Substitutions in a nanobody against a bacterial archease

The target is a bacterial archease domain-containing protein, possibly a single domain of it: MPTLPHWQHFPHQADMGVRGHGETQAQAFEQAALAMTAVVTDPAGIEPREVIEIHCEAPETEILLYDFLNALVYEMAVGKRLFSRFEVRIEGEKLSATAWGEPVDVARHQPAVEVKGATFTQLQVARQPDGQWMAQCVLDI

The starting nanobody, numbered sequentially along its chain, is: EVQLVESGGGLVQTGDSLRLSCAASGSTSDIFEYAWFRQAPGKQRELVARVTKDDEIDYADFAKVRFTISRDTAKQTVYLQMSSLRPEDTAVYYCAVREKNQRYWGQGTQVTVSS

The predicted pose of the binder on its target:
């Protein structure tokens, strides 16, 4: 099993699931966000030129993930941006994150879909038997 | 910022109905989601129902048949109609909204269902 942070997609009916893995909850969240970007376009094609800050507070870790991914969805929709690099910090019931990206360039990025939101379907944050954290949910696309 | 005021909780008996209300004020033009959560003693807070700006509705499995979420956009108010209440529905019920990239919580309203 790789010990490095990584992400994957998983199918769920007509929608797409995103899953992140890392040594910490924060790293798993970062990878889940990368998985979400990868549904839209190749993250490698997004220049990390501009930065936004995200702050979330919720009583449960799964709700922090849900709110974090939906904050990114909001920023993509309203700001017309895509993000390819994330730094997440989780302290108790609070999450702070930095996301780097750039305005959408339709010709260069060729977005495949617009993510409508992260959902409560298959929403989970859990420590795996190997000690790594996993963070996942299904997206509405 | 958004301020949330819940009302409608109380003590009821098994089989009764109850309607919770939550009025949102402040910066409400960018609310993407209204939701109800609940927290029973010793348990984690859990989703009951949510409704989005585009009127997409989701319910937790326990709520699908007995609870109805609705909203009044003119009043910026979300409701939870609960019917056929049972003792396991006893909890503090919280109104929550997502406005822009933040979530706001009400202080909660107690619902107690006795036999």
């Amino acid at each position: 099993m790789p010990t490095l942070p990584h992400w994957q997609h998983f199918p769920h009916q007509a929608d797409m699931g995103v899953r992140g893995h890392g040594e910490t909850q924060a790293q798993a969240f970062e990878q889940a966000a990368l998985a979400m970007t990868a549904v839209v376009t190749d993250p490698a094609g997004i220049e990390p030129r501009e930065v936004i800050e995200i702050h979330c507070e919720a009583p449960e870790t799964e709700i922090l993930l849900y709110d974090f991914l939906n904050a990114l969805v909001y920023e993509m929709a309203v700001g017309k941006r895509l993000f390819s690099r994330f730094e997440v910090r989780i302290e108790g019931e609070k999450l702070s994150a930095t996301a780097w990206g750039e305005p959408v360039d339709v010709a260069r990025h060729q977005p495949a879909v617009e993510v409508k939101g992260a959902t409560f379907t298959q929403l989970q944050v859990a420590r795996q038997p190997d000690g790594q954290w996993m963070a996942q949910c299904v997206l509405d696309i | 910022e958004v301020q949330l005021v819940e009302s409608g909780g109380g003590l009821v008996q098994t089989g009764d109905s109850l309607r919770l209300s939550c009025a949102a004020s402040g910066s409400t033009s960018d609310i993407f989601e209204y939701a109800w959560f609940r927290q029973a003693p010793g348990k984690q807070r859990e989703l009951v129902a949510r409704v989005t700006k585009d009127d997409e509705i989701d319910y937790a499995d326990f709520a699908k048949v007995r609870f109805t979420i609705s909203r009044d956009t003119a009043k910026q108010t979300v409701y939870l109609q609960m019917s056929s209440l049972r003792p396991e529905d006893t909890a503090v019920y919280y109104c929550a909204v997502r406005e822009k990239n933040q979530r706001y919580w009400g202080q909660g309203t107690q619902v107690t269902v006795s036999s």

Every structure here is computed, and every verdict on binding is a prediction from a modeled interface, not a measurement.

We begin with two substitutions in the binder, E to G at position 33 in CDR1 and R to H at position 98 in CDR3. E33 lies against target Y66 and hydrogen-bonds to it. R98 forms a salt bridge with target D67, rests on N70 and hydrogen-bonds to the backbone of both. Predicted binding is far weaker, and no reliable pose emerges. Losing those polar links probably matters, though we cannot divide the blame.

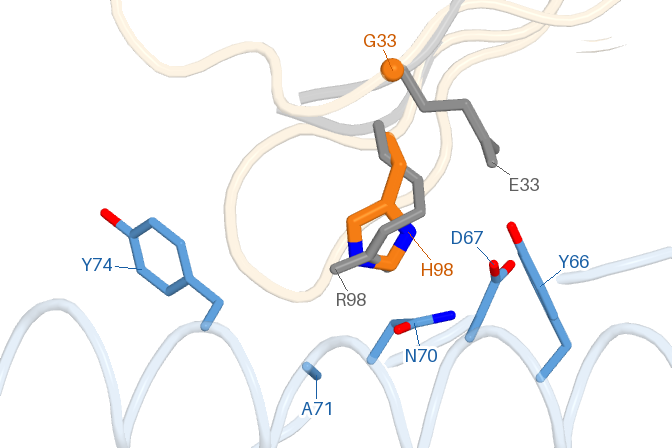
E to G at 33 and R to H at 98, overlaid on the earlier pose near target Y66, D67 and N70, with old side chains gray, new ones orange and target residues blue. Here and below, any dashes link polar atoms that lie close in one sampled model; the text counts only contacts that most of the models share.

The starting design remains the incumbent, our best so far. Its CDR3 residue N101 touches target A71 and hydrogen-bonds to E75, and the next candidate changes N to P at position 101. It ranks lower. Its placement is uncertain, but proline cannot donate that hydrogen bond, which may contribute.

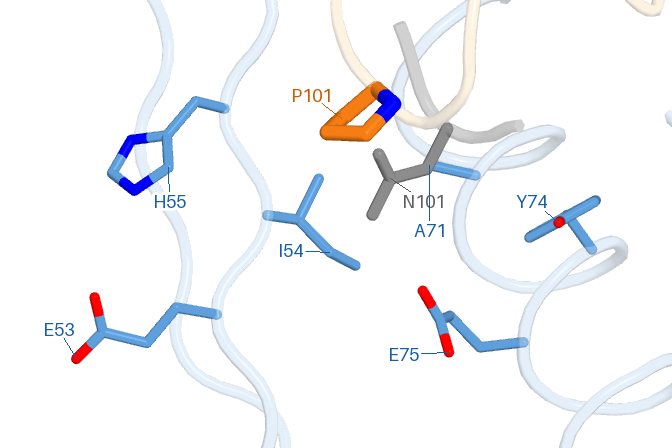
N to P at 101, near target A71, Y74 and E75.

Now take R to S at position 98 with K to E at position 100, replacing the arginine that holds target D67 and N70 and a lysine that leans on target Y74. Predicted affinity falls sharply, with no dependable pose. Removing two positive charges and adding a negative one plausibly suits a helix bearing D67 and E75 poorly.

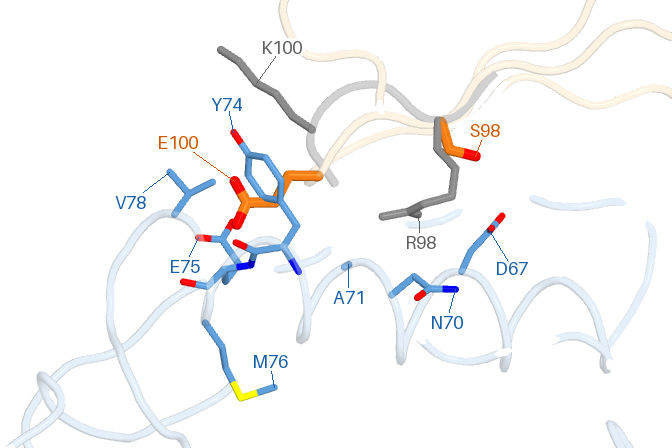
R to S at 98 and K to E at 100, overlaid on the earlier pose near target D67, N70 and Y74.

Further along CDR3, R103 also lies against target D67 and forms a salt bridge with it. Changing R to H at position 103 is predicted to be damaging. The new contacts are unclear, though a short, rigid ring may fit less well than a flexible chain.

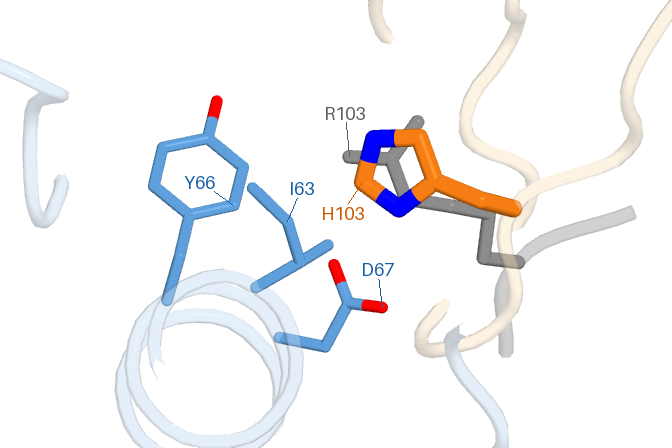
R to H at 103, near target I63, Y66 and D67.

What about R to A at position 98, a lone substitution of the side chain that engages target D67 and N70? This candidate ranks far lower and cannot be placed with confidence. Here the loss belongs to the arginine alone, and I infer that its salt bridge and backbone hydrogen bonds help anchor the loop.

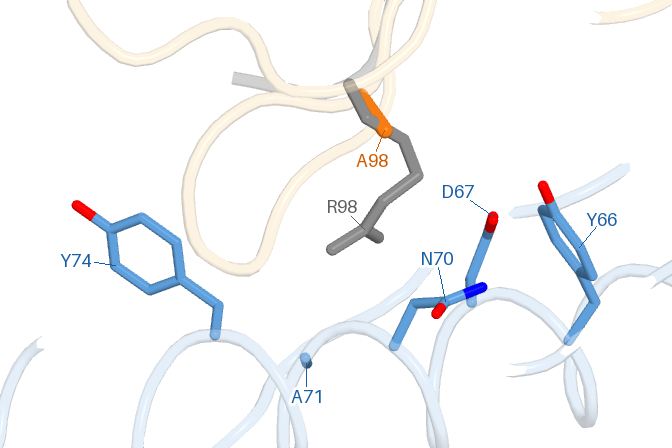
R to A at 98, near target D67 and N70.

With R to K at position 103, the residue paired with target D67 keeps its positive charge. Predicted binding is much weaker, and the pose is unresolved. Charge alone is apparently not enough, so shape or hydrogen-bonding geometry may count.

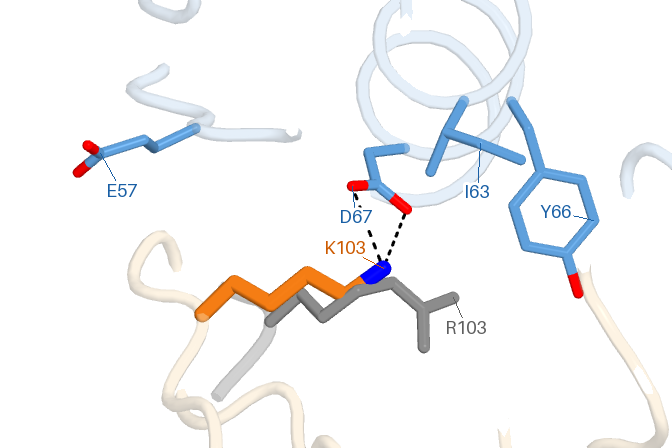
R to K at 103, near target Y66 and D67.

Next comes K to Y at position 100, putting an aromatic ring where lysine meets target Y74. Predicted affinity falls. There is no trustworthy structure to show the rings stacking, and tyrosine may simply be too bulky here.

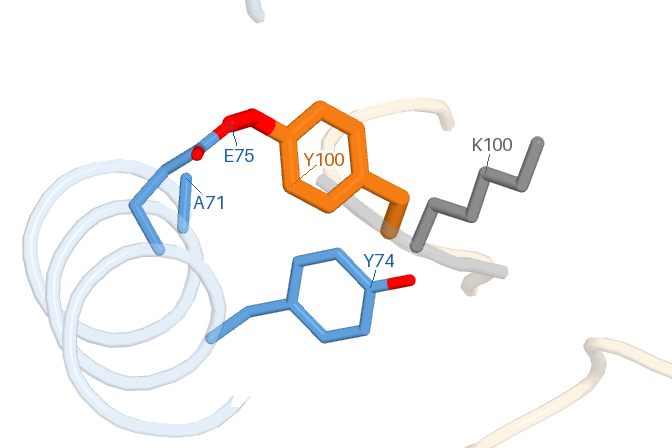
K to Y at 100, near target A71, Y74 and E75.

K to M at position 100 swaps that same neighbor of target Y74 for an uncharged chain of similar size. The candidate ranks below the incumbent, with its placement in doubt. Extra hydrophobicity does not seem to be what this position needs.

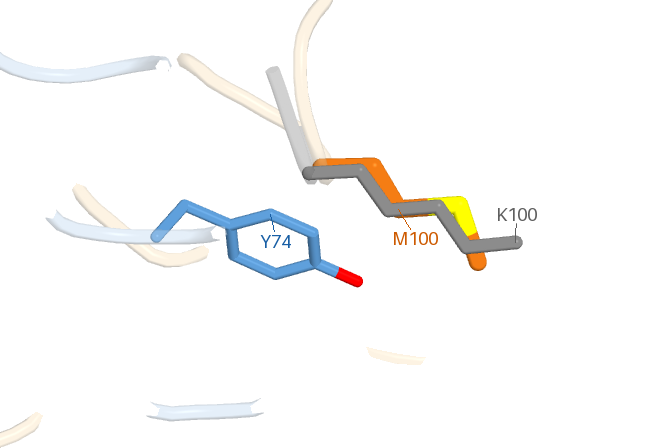
K to M at 100, beside target Y74.

In CDR1, we pair D to E at position 30 with E to D at position 33. D30 has no consistent partner, while E33 hydrogen-bonds to target Y66. Predicted binding is weaker, and no clear pose appears. The shorter acid at 33 may struggle to reach the tyrosine, although neither substitution is tested alone.

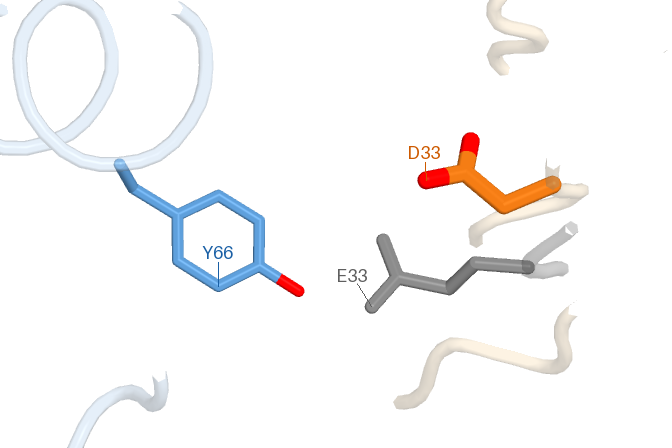
E to D at 33, beside target Y66.

In the same loop, F32 rests against target Y74. Changing F to L at position 32 is predicted to be tolerated, ranking about level, so the incumbent stays. Leucine still meets Y74, while binder N101 loses its contacts with target A71 and E75. An aromatic ring appears optional at 32.

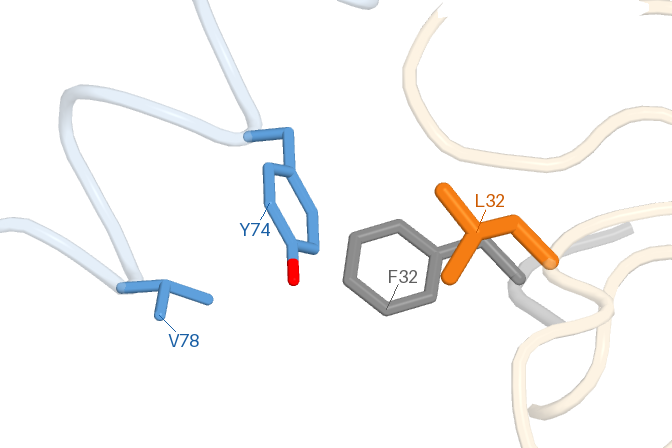
F to L at 32, near target Y74 and V78.

K to G at position 100 removes the lysine side chain lying on target Y74. Predicted affinity rises, and this candidate becomes the incumbent. Glycine only grazes Y74. Elsewhere, binder Q44 gains a hydrogen bond to the backbone of target P59, and binder F37 loses contact with target F120. These contacts do not readily explain the gain. Since lysine, tyrosine and methionine all rank lower, the loop may benefit from space or backbone freedom.

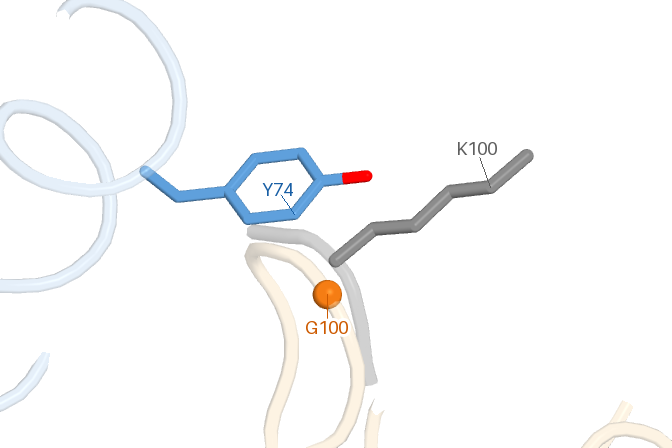
K to G at 100, beside target Y74.

With G100 carried forward, binder N101 touches target A71 and Y74 and hydrogen-bonds to E75. We change N to L at position 101, and predicted binding is far weaker. No pose is convincing, but leucine cannot make that hydrogen bond, and its larger, nonpolar side chain may sit badly beside the acid.

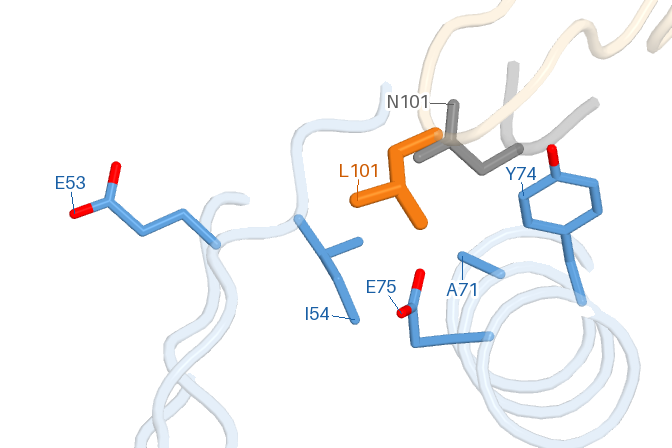
N to L at 101, near target A71, Y74 and E75.

R to Q at position 103 puts a neutral amide in place of the arginine bridging to target D67. Predicted affinity is essentially unchanged, and the incumbent keeps its arginine. Glutamine lies against target Y66 and D67, with the binder in a different pose. The salt bridge thus looks dispensable, at least alongside G100, which the histidine and lysine candidates lack.

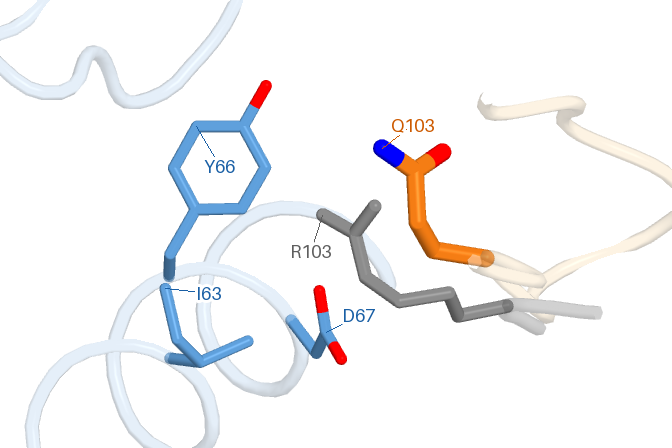
R to Q at 103, near target I63, Y66 and D67.

Another candidate combines D to E at position 58 in CDR2 with N to P at position 101. D58 hardly reaches target F120, while N101 contacts target A71, Y74 and E75. Predicted binding is far stronger, and both substitutions join G100 in the new incumbent.

E58 now rests on target F120 and hydrogen-bonds to the backbone of F120 and T121, as well as to the T121 side chain. P101 stays against A71 and Y74 but gives up the bond to E75. In the binder framework, F37 regains target F120, Q44 trades its hydrogen bond with target P59 for one with E60, and the R45 backbone also bonds to E60. Glutamate's extra reach is an attractive explanation, particularly as proline alone ranks lower in the starting design. But that proline sits next to K100, not G100, so we cannot credit either substitution separately.

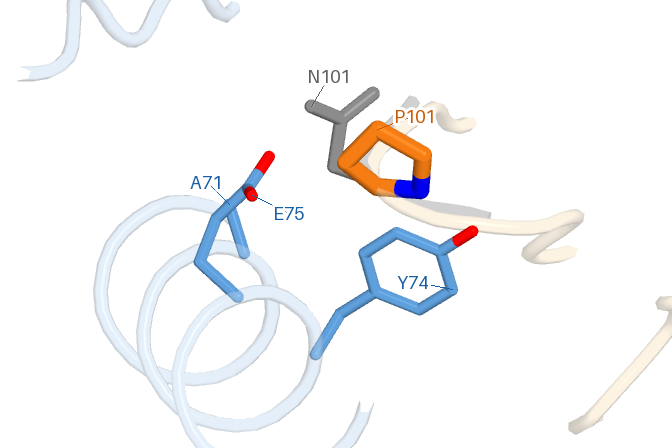
N to P at 101, near target A71, Y74 and E75.

P to R at position 101 then puts a long, charged chain where proline meets target A71 and Y74. Predicted affinity drops steeply, so proline stays. Arginine keeps both contacts, forms a salt bridge with target E75 and hydrogen-bonds to the backbone of target E53, yet binder Q102 loses its hydrogen bond to the backbone of target H55. Accommodating the larger residue may disturb the loop at a cost the added contacts do not repay.

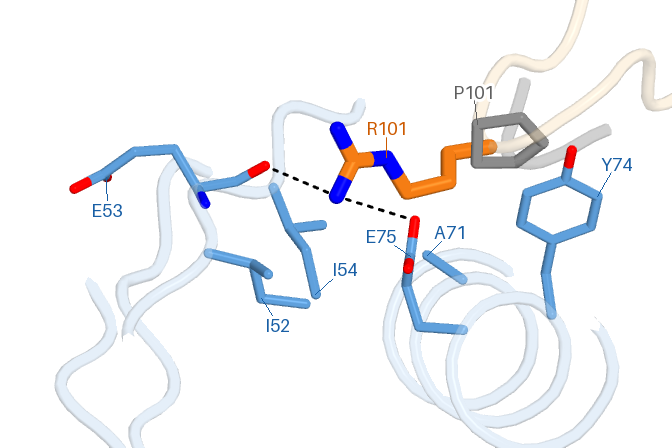
P to R at 101, near target E53, A71, Y74 and E75.

In CDR2, E56 sits close to target D140, which is also negatively charged. Changing E to R at position 56 is predicted to be advantageous, and the candidate becomes the incumbent. Arginine lies against target K116 and D140 and forms a salt bridge with the latter, probably turning repulsion into attraction.

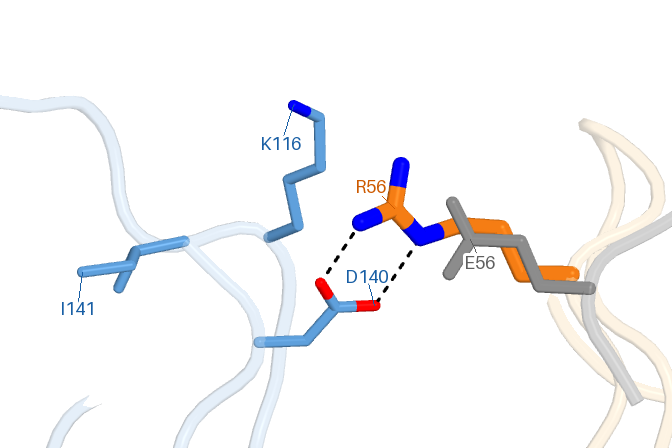
E to R at 56, near target K116 and D140.

That design, carrying R56, E58, G100 and P101, is the best overall. It ranks far above the start, and its interface is predicted with confidence. Its sequence is: EVQLVESGGGLVQTGDSLRLSCAASGSTSDIFEYAWFRQAPGKQRELVARVTKDDRIEYADFAKVRFTISRDTAKQTVYLQMSSLRPEDTAVYYCAVREGPQRYWGQGTQVTVSS

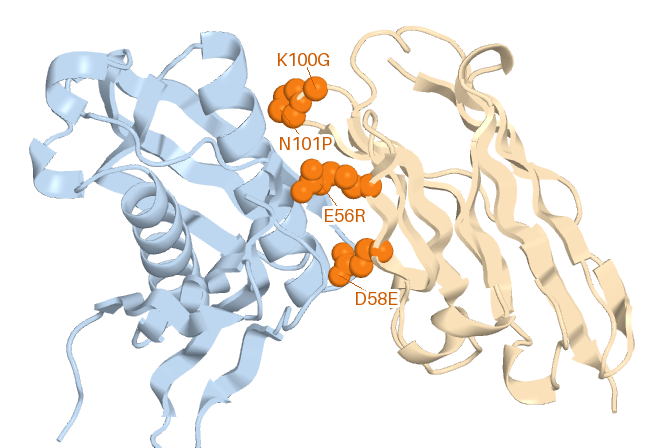
The whole final complex, with the target pale blue, the binder pale orange and side chains that differ from the start as orange spheres.

So what does this target want from a binder? In CDR2, the predictions favor a positive side chain at 56 facing target D140, and glutamate at 58 reaching target F120 and T121, a choice tested only together with proline at 101. In CDR3, they favor glycine at 100 and a compact residue at 101 against target A71 and Y74. They also favor keeping arginine at 98, although in the final model it only rests on target N70. Opposite target D67, position 103 accepts arginine or glutamine.

The modeled interface also draws on phenylalanine or leucine at 32 against target Y74, and on binder E33 and R50 hydrogen-bonding to target Y66. The framework contributes too, though it is never varied: hydrophobic F37, L47 and W105 cover target P59, I63 and F120, while Q44 and R45 engage target E60.

The predictions argue against tyrosine or methionine at 100, leucine or arginine at 101, histidine or lysine at 103 and, less certainly, shortening E33. Here, neither conserving a charge nor adding a salt bridge guarantees that a design holds its rank.